Reading an antibody interface with a muconolactone isomerase domain protein

The starting design is an antibody Fv whose heavy chain (HC) and light chain (LC) close around a loop and the following helix of its target, a muconolactone isomerase domain-containing protein from unclassified Chloroflexota.

Target: MQFLVLTKAGTTNLPPQVMLQLVRQTFEMVLEKREPRIKQAFSFAGERAGAFIIEAGSAEELSDIVSNLPFSGVVDVSIHALTTTEQALKTIKNAEQRVAQMAPAMGR

Starting design: VH: EVQLQQSGAEVVRSGASVKLSCTASGFTIRRYVIHWVKQRPEKGLEWIGWILRGGITDYVPKFQGKATMTADTSSNTAYLQLSSLTSEDTAVYYCNAVARFFFKEENYWGQGTLVTVSA VL: DIVMTQSQKFMSTSVGDRVSITCKASQNVGNYLAWYQQKPGQSPKLMIYSASNRHTGVPDRFTGSGSGTDFTLTISNMQSEDLADYFCQQSYNGYYTFGAGTKLELK

A model of the two together, with the target as the first chain:
Amino acid sequence: MQFLVLTKAGTTNLPPQVMLQLVRQTFEMVLEKREPRIKQAFSFAGERAGAFIIEAGSAEELSDIVSNLPFSGVVDVSIHALTTTEQALKTIKNAEQRVAQMAPAMGR
Amino acid sequence: EVQLQQSGAEVVRSGASVKLSCTASGFTIRRYVIHWVKQRPEKGLEWIGWILRGGITDYVPKFQGKATMTADTSSNTAYLQLSSLTSEDTAVYYCNAVARFFFKEENYWGQGTLVTVSA
Amino acid sequence: DIVMTQSQKFMSTSVGDRVSITCKASQNVGNYLAWYQQKPGQSPKLMIYSASNRHTGVPDRFTGSGSGTDFTLTISNMQSEDLADYFCQQSYNGYYTFGAGTKLELK
Repeated sequence: MQFLVLTKAGTTNLPPQVMLQLVRQTFEMVLEKREPRIKQAFSFAGERAGAFIIEAGSAEELSDIVSNLPFSGVVDVSIHALTTTEQALKTIKNAEQRVAQMAPAMGR
Repeated sequence: EVQLQQSGAEVVRSGASVKLSCTASGFTIRRYVIHWVKQRPEKGLEWIGWILRGGITDYVPKFQGKATMTADTSSNTAYLQLSSLTSEDTAVYYCNAVARFFFKEENYWGQGTLVTVSA
Repeated sequence: DIVMTQSQKFMSTSVGDRVSITCKASQNVGNYLAWYQQKPGQSPKLMIYSASNRHTGVPDRFTGSGSGTDFTLTISNMQSEDLADYFCQQSYNGYYTFGAGTKLELK
């Protein structure tokens, strides 16, 4: 199961040097592949933000991966469970069928 | 319940060393930046330094050589060692844990440890 | 070192008053400024961070303002539990420094 994990530098009373040290450690961990369940990682051009594509089998496993990132205590994190476009299309087709079944009653 | 519990008051002789402890409950110190702060009534609050995961430290220059910060993740405890004590080291010492989770800054303080240095 | 100056060591006040405590930095610290409250026999408690953000659980009557070198902590409708020492603290350059504090006292 894949998750999109967005990270953003937050407002804090911490010194900038602490932020930079923890961000460096996080990038090194990812580039050295010390957490292989992180499949892709991105830095946003022009923003102090990033994204990870993480494979995890449960919310608990995902939480462990995220909380083990060196910078987890100095960034804001949002998590999005992902599905495929194919599955999203199936969901829409089912919804279209349900709406079509209702149309005769609405067209009085 | 979240708290930082510091070790008890110390009365020590000039020239000795002392090691203070700061144990966290309700959170894991590895995920926090740990600061140590010295307080004297006439001199106010003085920041000593910080310690991060992996044992990375930084000290205000006046405390380099005086203070040594360490942490033990297995006991969830941070330590401050003060060496070559003088009367100027008589103070209350606080530990402070800082992190940011869920778009909020967490900021916890220990209750303080009084160190009294006698001649 | 960045020196944080709180020119008023003591301020006399009454319940219900509006109180303003000032802090001046010896150089521009942007918004890297916090305010702490400390009562006798207690550890410091964070009130305001990044110049104007209230820490969790801090009443709305506490307002931080200013940037750069001149900062103010304002307490509207002062309550008896607000009697304490208040310290500013900068975090701009990696070496925190604190103001000497301002003690609020009853008239």

Numbering is sequential along each chain. Antibody residues and changes carry HC or LC; unprefixed residues are the target's. All structures and binding outcomes here are computed, and none has been tested by experiment.

The target loop from G10 to P15 lies between the chains. CDR-H2 faces the helix around V18, Q21 and L22, the LC meets P16 and Q17, and CDR-H3 reaches G73 and D76. Each mutant is built on the best design so far, called the parent sequence.

The first mutant combines HC F103Q and E105L in CDR-H3. The phenylalanine packs on D76 and hydrogen-bonds to it through its backbone; the glutamate packs and hydrogen-bonds at T12 and N13. The pair is expected to improve binding and is carried forward. The glutamine still rests on D76 and the leucine on T12, while HC R100 gains packing on T12 and LC S91 on P15. Hydrogen bonds are lost, including that from LC Q89 to N13, so better packing or burying less charge may compensate.

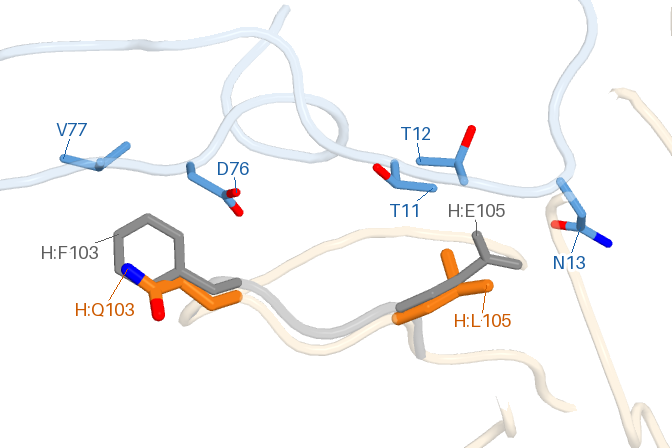
HC F103Q and E105L near T12, N13 and D76, with old side chains gray, new ones orange and target residues blue. Each close-up shows one of several predicted models, with close polar atoms joined by dashes; some don't hold up in repeat predictions, and the text doesn't count them.

Next, HC L105D replaces the leucine on T12, and LC Y92R a tyrosine that grazes P16. Relative to the parent sequence, this mutant probably binds far worse. No reliable pose emerges. Charge may be costly at either site.

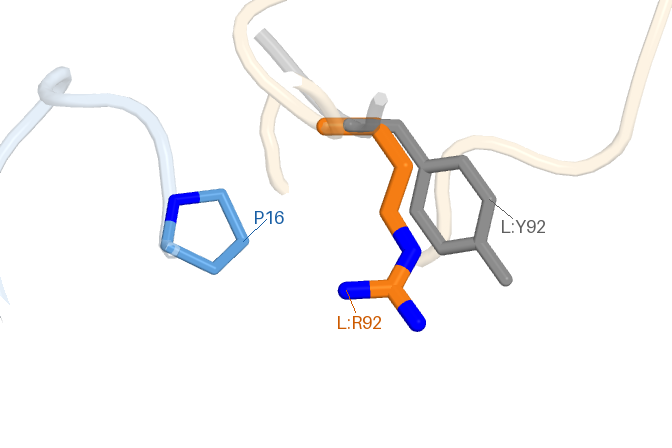
LC Y92R near P16, overlaid on the parent's pose.

HC R53A comes with LC G94R. HC R53, in CDR-H2, packs on P70 and hydrogen-bonds to the N68 backbone, while its own backbone bonds to Q25. The LC G94 backbone bonds to Q17. Predicted affinity sinks far below the parent's, and the binding mode becomes uncertain. Alanine lacks the arginine's reach, and a long side chain may not fit where glycine sits.

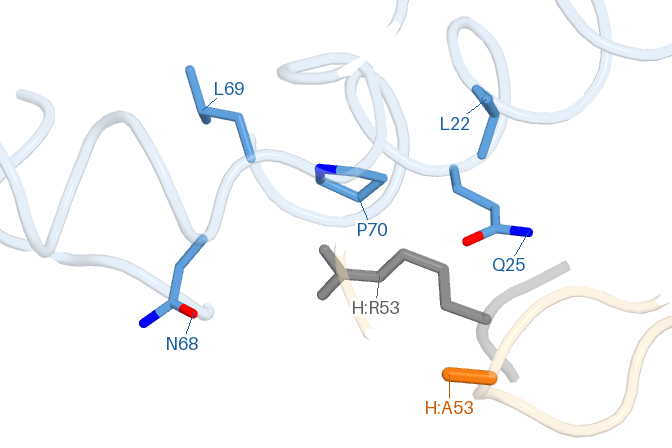
HC R53A near Q25, N68 and P70, overlaid on the parent's pose.

In CDR-L3, LC Y92T and N93L replace the tyrosine grazing P16 and an asparagine whose backbone bonds to Q17. The mutant likely ranks alongside the parent as a binder, and the parent stays. Both new residues only brush the target, and the Q17 bond and LC S91 packing on P15 disappear. These side chains seem peripheral.

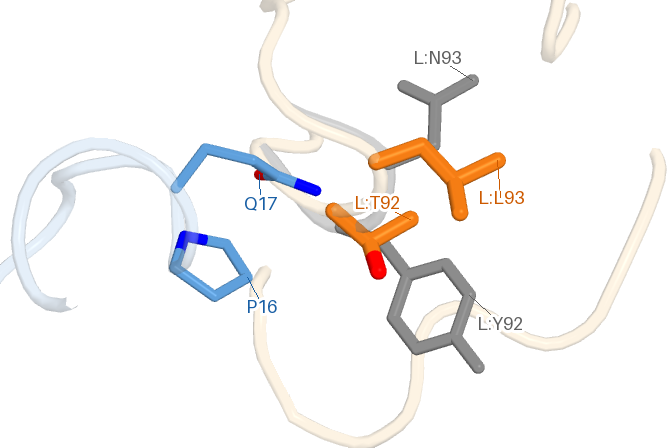
LC Y92T and N93L beside P16 and Q17.

HC R100N and N107Y both alter CDR-H3. The arginine forms a salt bridge with D76, packs on G10 and T12, and hydrogen-bonds to the backbones of T11 and G73; the asparagine skims N13. The prediction is a worse binder, with no dependable pose. A short, neutral residue cannot keep the salt bridge, though the added tyrosine may also contribute.

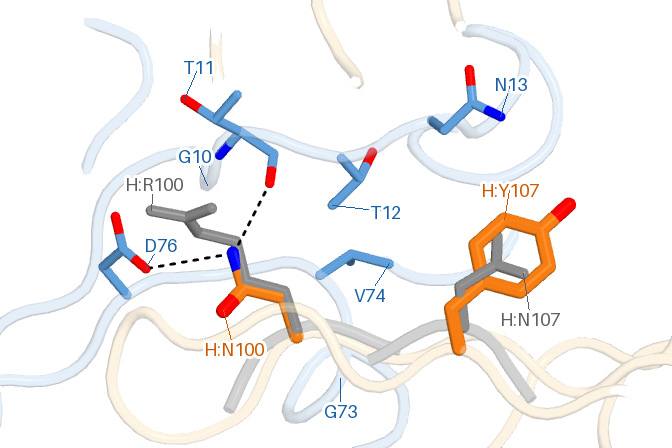
HC R100N and N107Y with G10 to N13, G73 and D76.

HC V98I and L105I change residues packing on L14 and T12, respectively. They are expected to weaken binding. Both isoleucines keep those contacts, but LC S91 loses P15. Side-chain shape may matter here, although the contacts explain little.

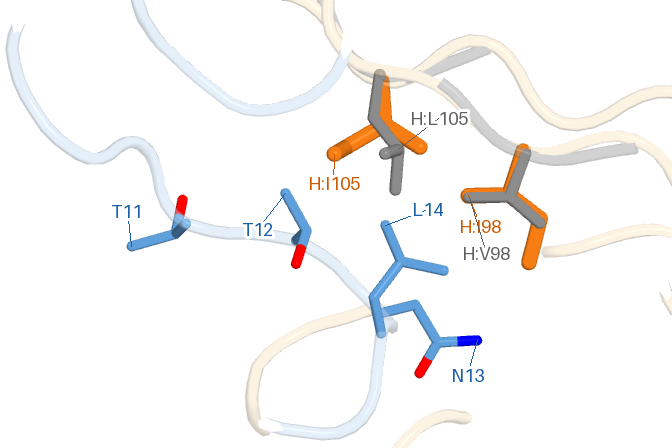
HC V98I and L105I beside T12 and L14.

HC V33A shortens a CDR-H1 valine lying on L14 and V18, and HC R53H replaces the arginine at N68 and P70. Compared with the parent, the mutant probably binds much worse. It cannot be placed with confidence. Lost hydrophobic packing and lost reach are both plausible causes.

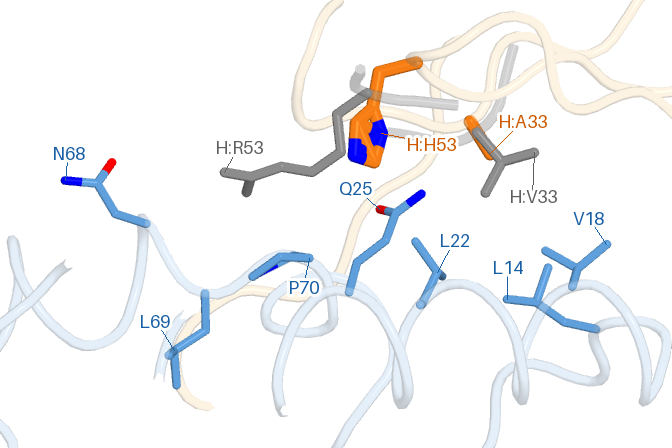
HC V33A and R53H with L14, V18, N68 and P70.

HC F101I replaces a ring lying on S72 and G73, while LC G94E adds a side chain to the glycine bonded to Q17. Affinity probably falls well below the parent's, and no convincing pose remains. A flat ring may suit the exposed backbone at G73, or the glycine's site may again be crowded.

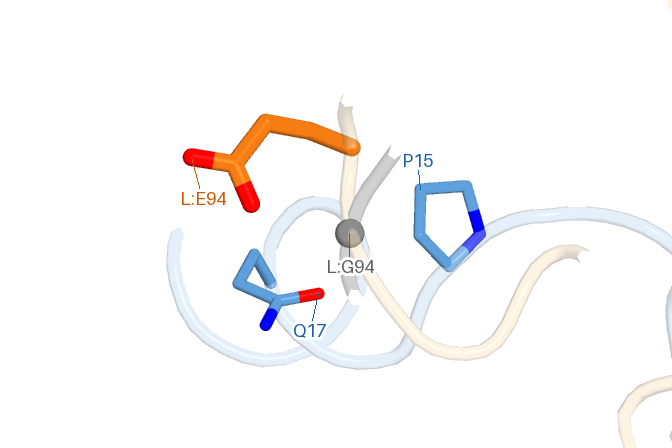
LC G94E near P15 and Q17.

HC R53T changes only the arginine that meets Q25, N68 and P70. With it, the antibody likely ranks far below the parent as a binder. The pose is unresolved, so replacing this arginine is enough by itself. Threonine, like alanine and histidine, presumably cannot reach the target loop's backbone carbonyls in the same way.

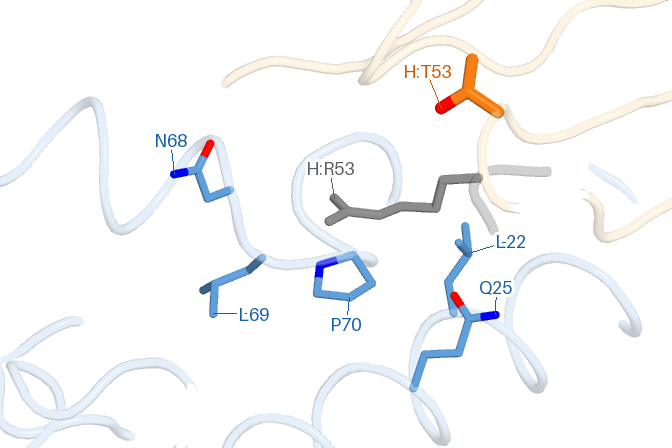
HC R53T near Q25, N68, L69 and P70.

LC Y32L replaces a CDR-L1 ring packed on P16, and LC S91I a serine that touches P15 and hydrogen-bonds to the N13 backbone. The computed result is a much worse binder, lacking a settled pose. Aromatic rings pack well on proline, and isoleucine is bulkier than serine and has no hydroxyl, so either change could be responsible.

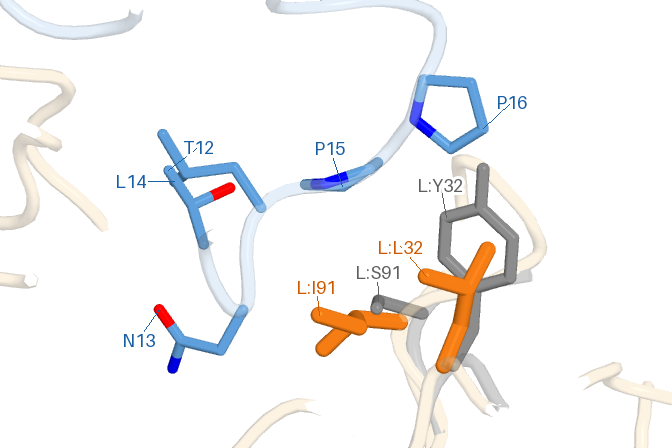
LC Y32L and S91I near N13, P15 and P16, overlaid on the parent's pose.

HC N107V replaces the asparagine skimming N13, and LC Y96A removes a CDR-L3 tyrosine that packs on P15 and bonds to the N13 backbone. Together they are expected to improve binding, and both are kept. Neither new residue holds a steady target contact, but LC Y49 now packs on N13. The extra room may let the target loop settle, though the contacts leave the gain largely unexplained.

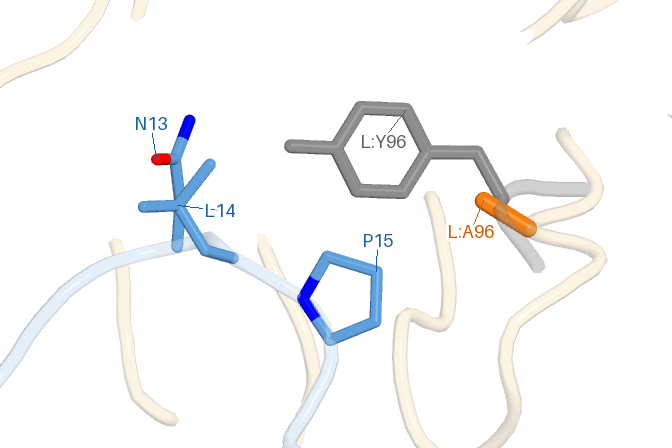
LC Y96A beside N13, L14 and P15.

LC S91R changes just the serine at N13 and P15. Relative to the new parent sequence, it probably binds far worse, and no trustworthy pose is found. Together with the earlier isoleucine, this suggests a site too tight for large side chains.

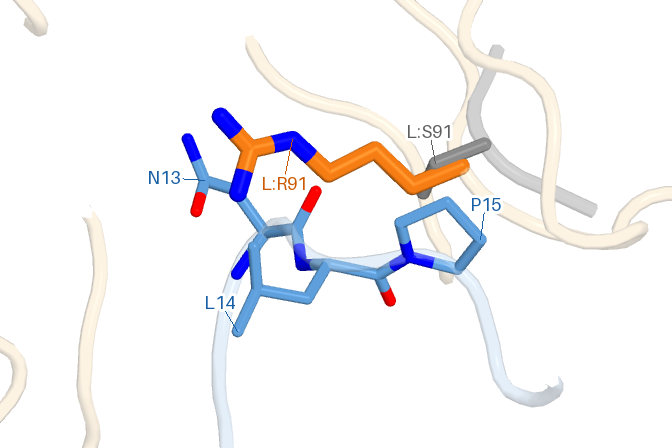
LC S91R near N13 to P15, overlaid on the parent's pose.

HC H35F replaces a CDR-H1 histidine on L14, and LC Y92M the tyrosine grazing P16 and Q17. Affinity probably rises above the parent's, and both changes carry forward. The phenylalanine packs on P15 as well as L14, while the methionine stays marginal. A nonpolar ring plausibly suits these hydrophobic residues better than histidine does.

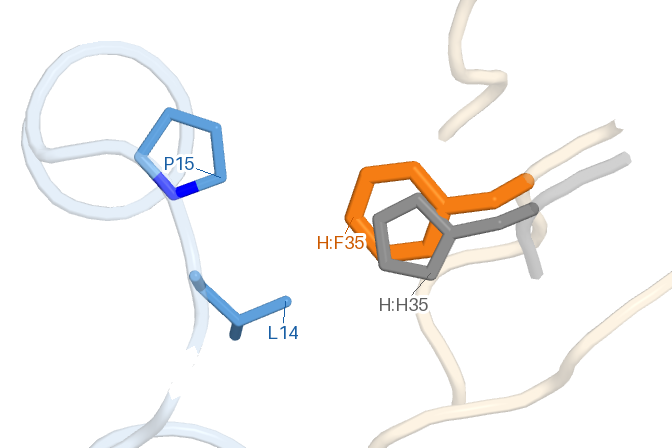
HC H35F beside L14 and P15.

HC I56E replaces a CDR-H2 isoleucine packed on Q21. This mutant likely ranks above the parent as a binder and takes its place. The glutamate forms a salt bridge with R24 and a hydrogen bond to Q25. HC W50 also gains packing on P15 and Q17 and a bond to Q21. A carboxylate appears to match this polar, positively charged part of the helix.

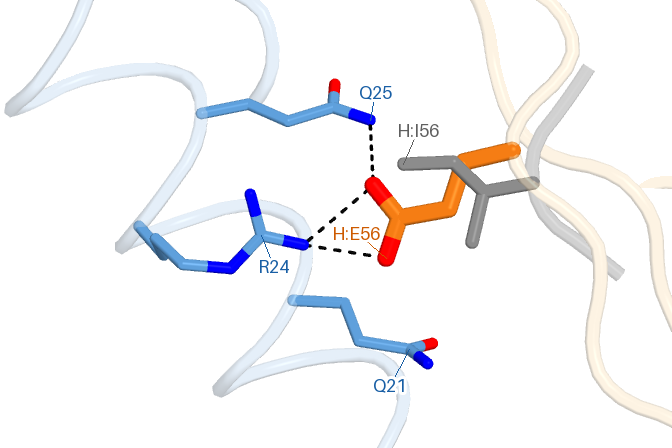
HC I56E with Q21, R24 and Q25.

LC M92Y restores tyrosine where methionine brushes P16 and Q17. The prediction is essentially unchanged binding, so methionine stays. Tyrosine makes the same faint contacts, which suggests that HC H35F supplied the earlier gain.

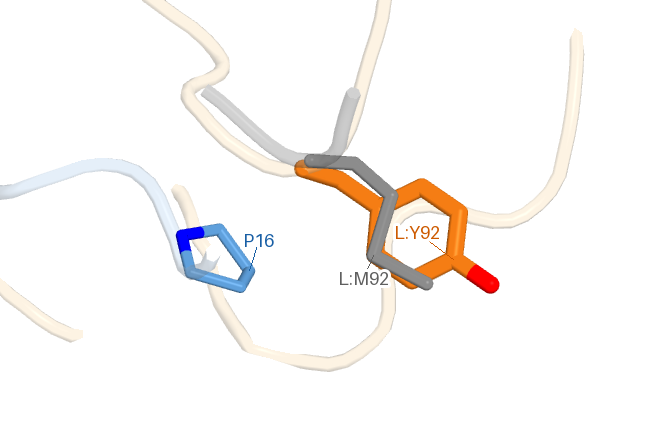
LC M92Y near P16.

HC R53K and E56A replace the arginine bonded to the N68 and L69 backbones and the glutamate paired with R24 and Q25. They are expected to weaken binding greatly. Lysine bonds to the S67 and L69 backbones but loses P70, and alanine only grazes Q25. HC W50 loses Q17 and Q21, and HC L105 loses N13, although LC N53 gains a bond to T11. The missing salt bridge and lysine's imperfect mimicry of arginine may both count.

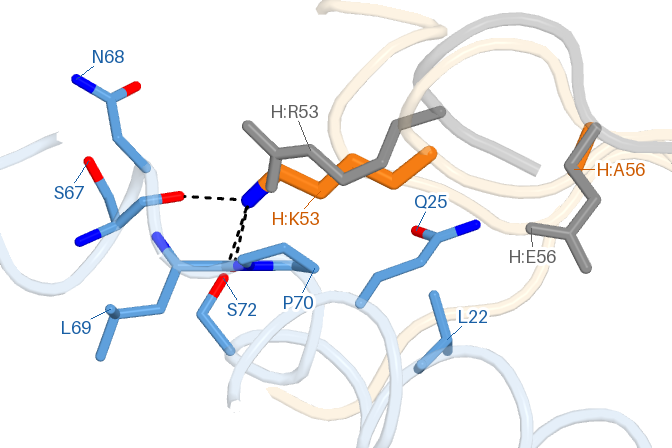
HC R53K and E56A with Q25 and S67 to P70.

The best design overall is therefore the one completed by HC I56E. It also carries HC H35F, F103Q, E105L and N107V, and LC Y92M and Y96A. It is predicted to bind far better than the starting design, with moderate confidence in the interface.

Final design: VH: EVQLQQSGAEVVRSGASVKLSCTASGFTIRRYVIFWVKQRPEKGLEWIGWILRGGETDYVPKFQGKATMTADTSSNTAYLQLSSLTSEDTAVYYCNAVARFFQKLEVYWGQGTLVTVSA VL: DIVMTQSQKFMSTSVGDRVSITCKASQNVGNYLAWYQQKPGQSPKLMIYSASNRHTGVPDRFTGSGSGTDFTLTISNMQSEDLADYFCQQSMNGYATFGAGTKLELK

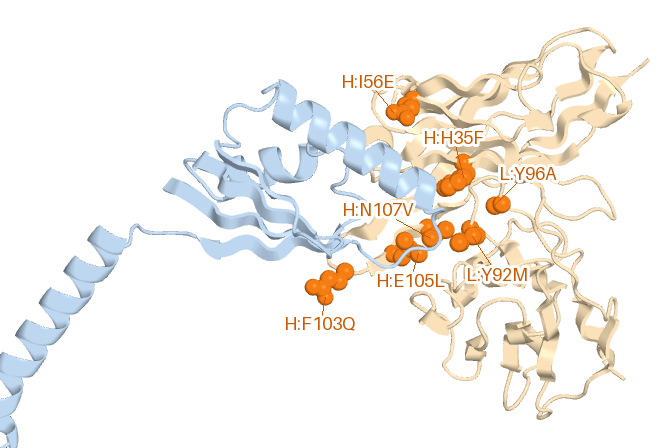
The final complex, with the target pale blue, the antibody pale orange and changed side chains as orange spheres.

For this target, the predictions favor a nonpolar cradle around L14, P15 and V18, formed by HC V33, F35, W50 and V98, with HC L105 against T12 and N13. Beside it they favor matched charged groups: arginine at HC 53 for the backbone of N68 and L69, glutamate at HC 56 for R24 and Q25, and probably arginine at HC 100 for D76. LC 91 should stay small, while LC 92 tolerates several side chains.

The predictions argue against shortening HC R53 or enlarging LC S91. On weaker evidence from paired changes, they also favor keeping the rings of LC Y32 on P16 and HC F101 on G73, retaining glycine at LC 94, leaving room at LC 96, and avoiding an acidic residue at HC 105.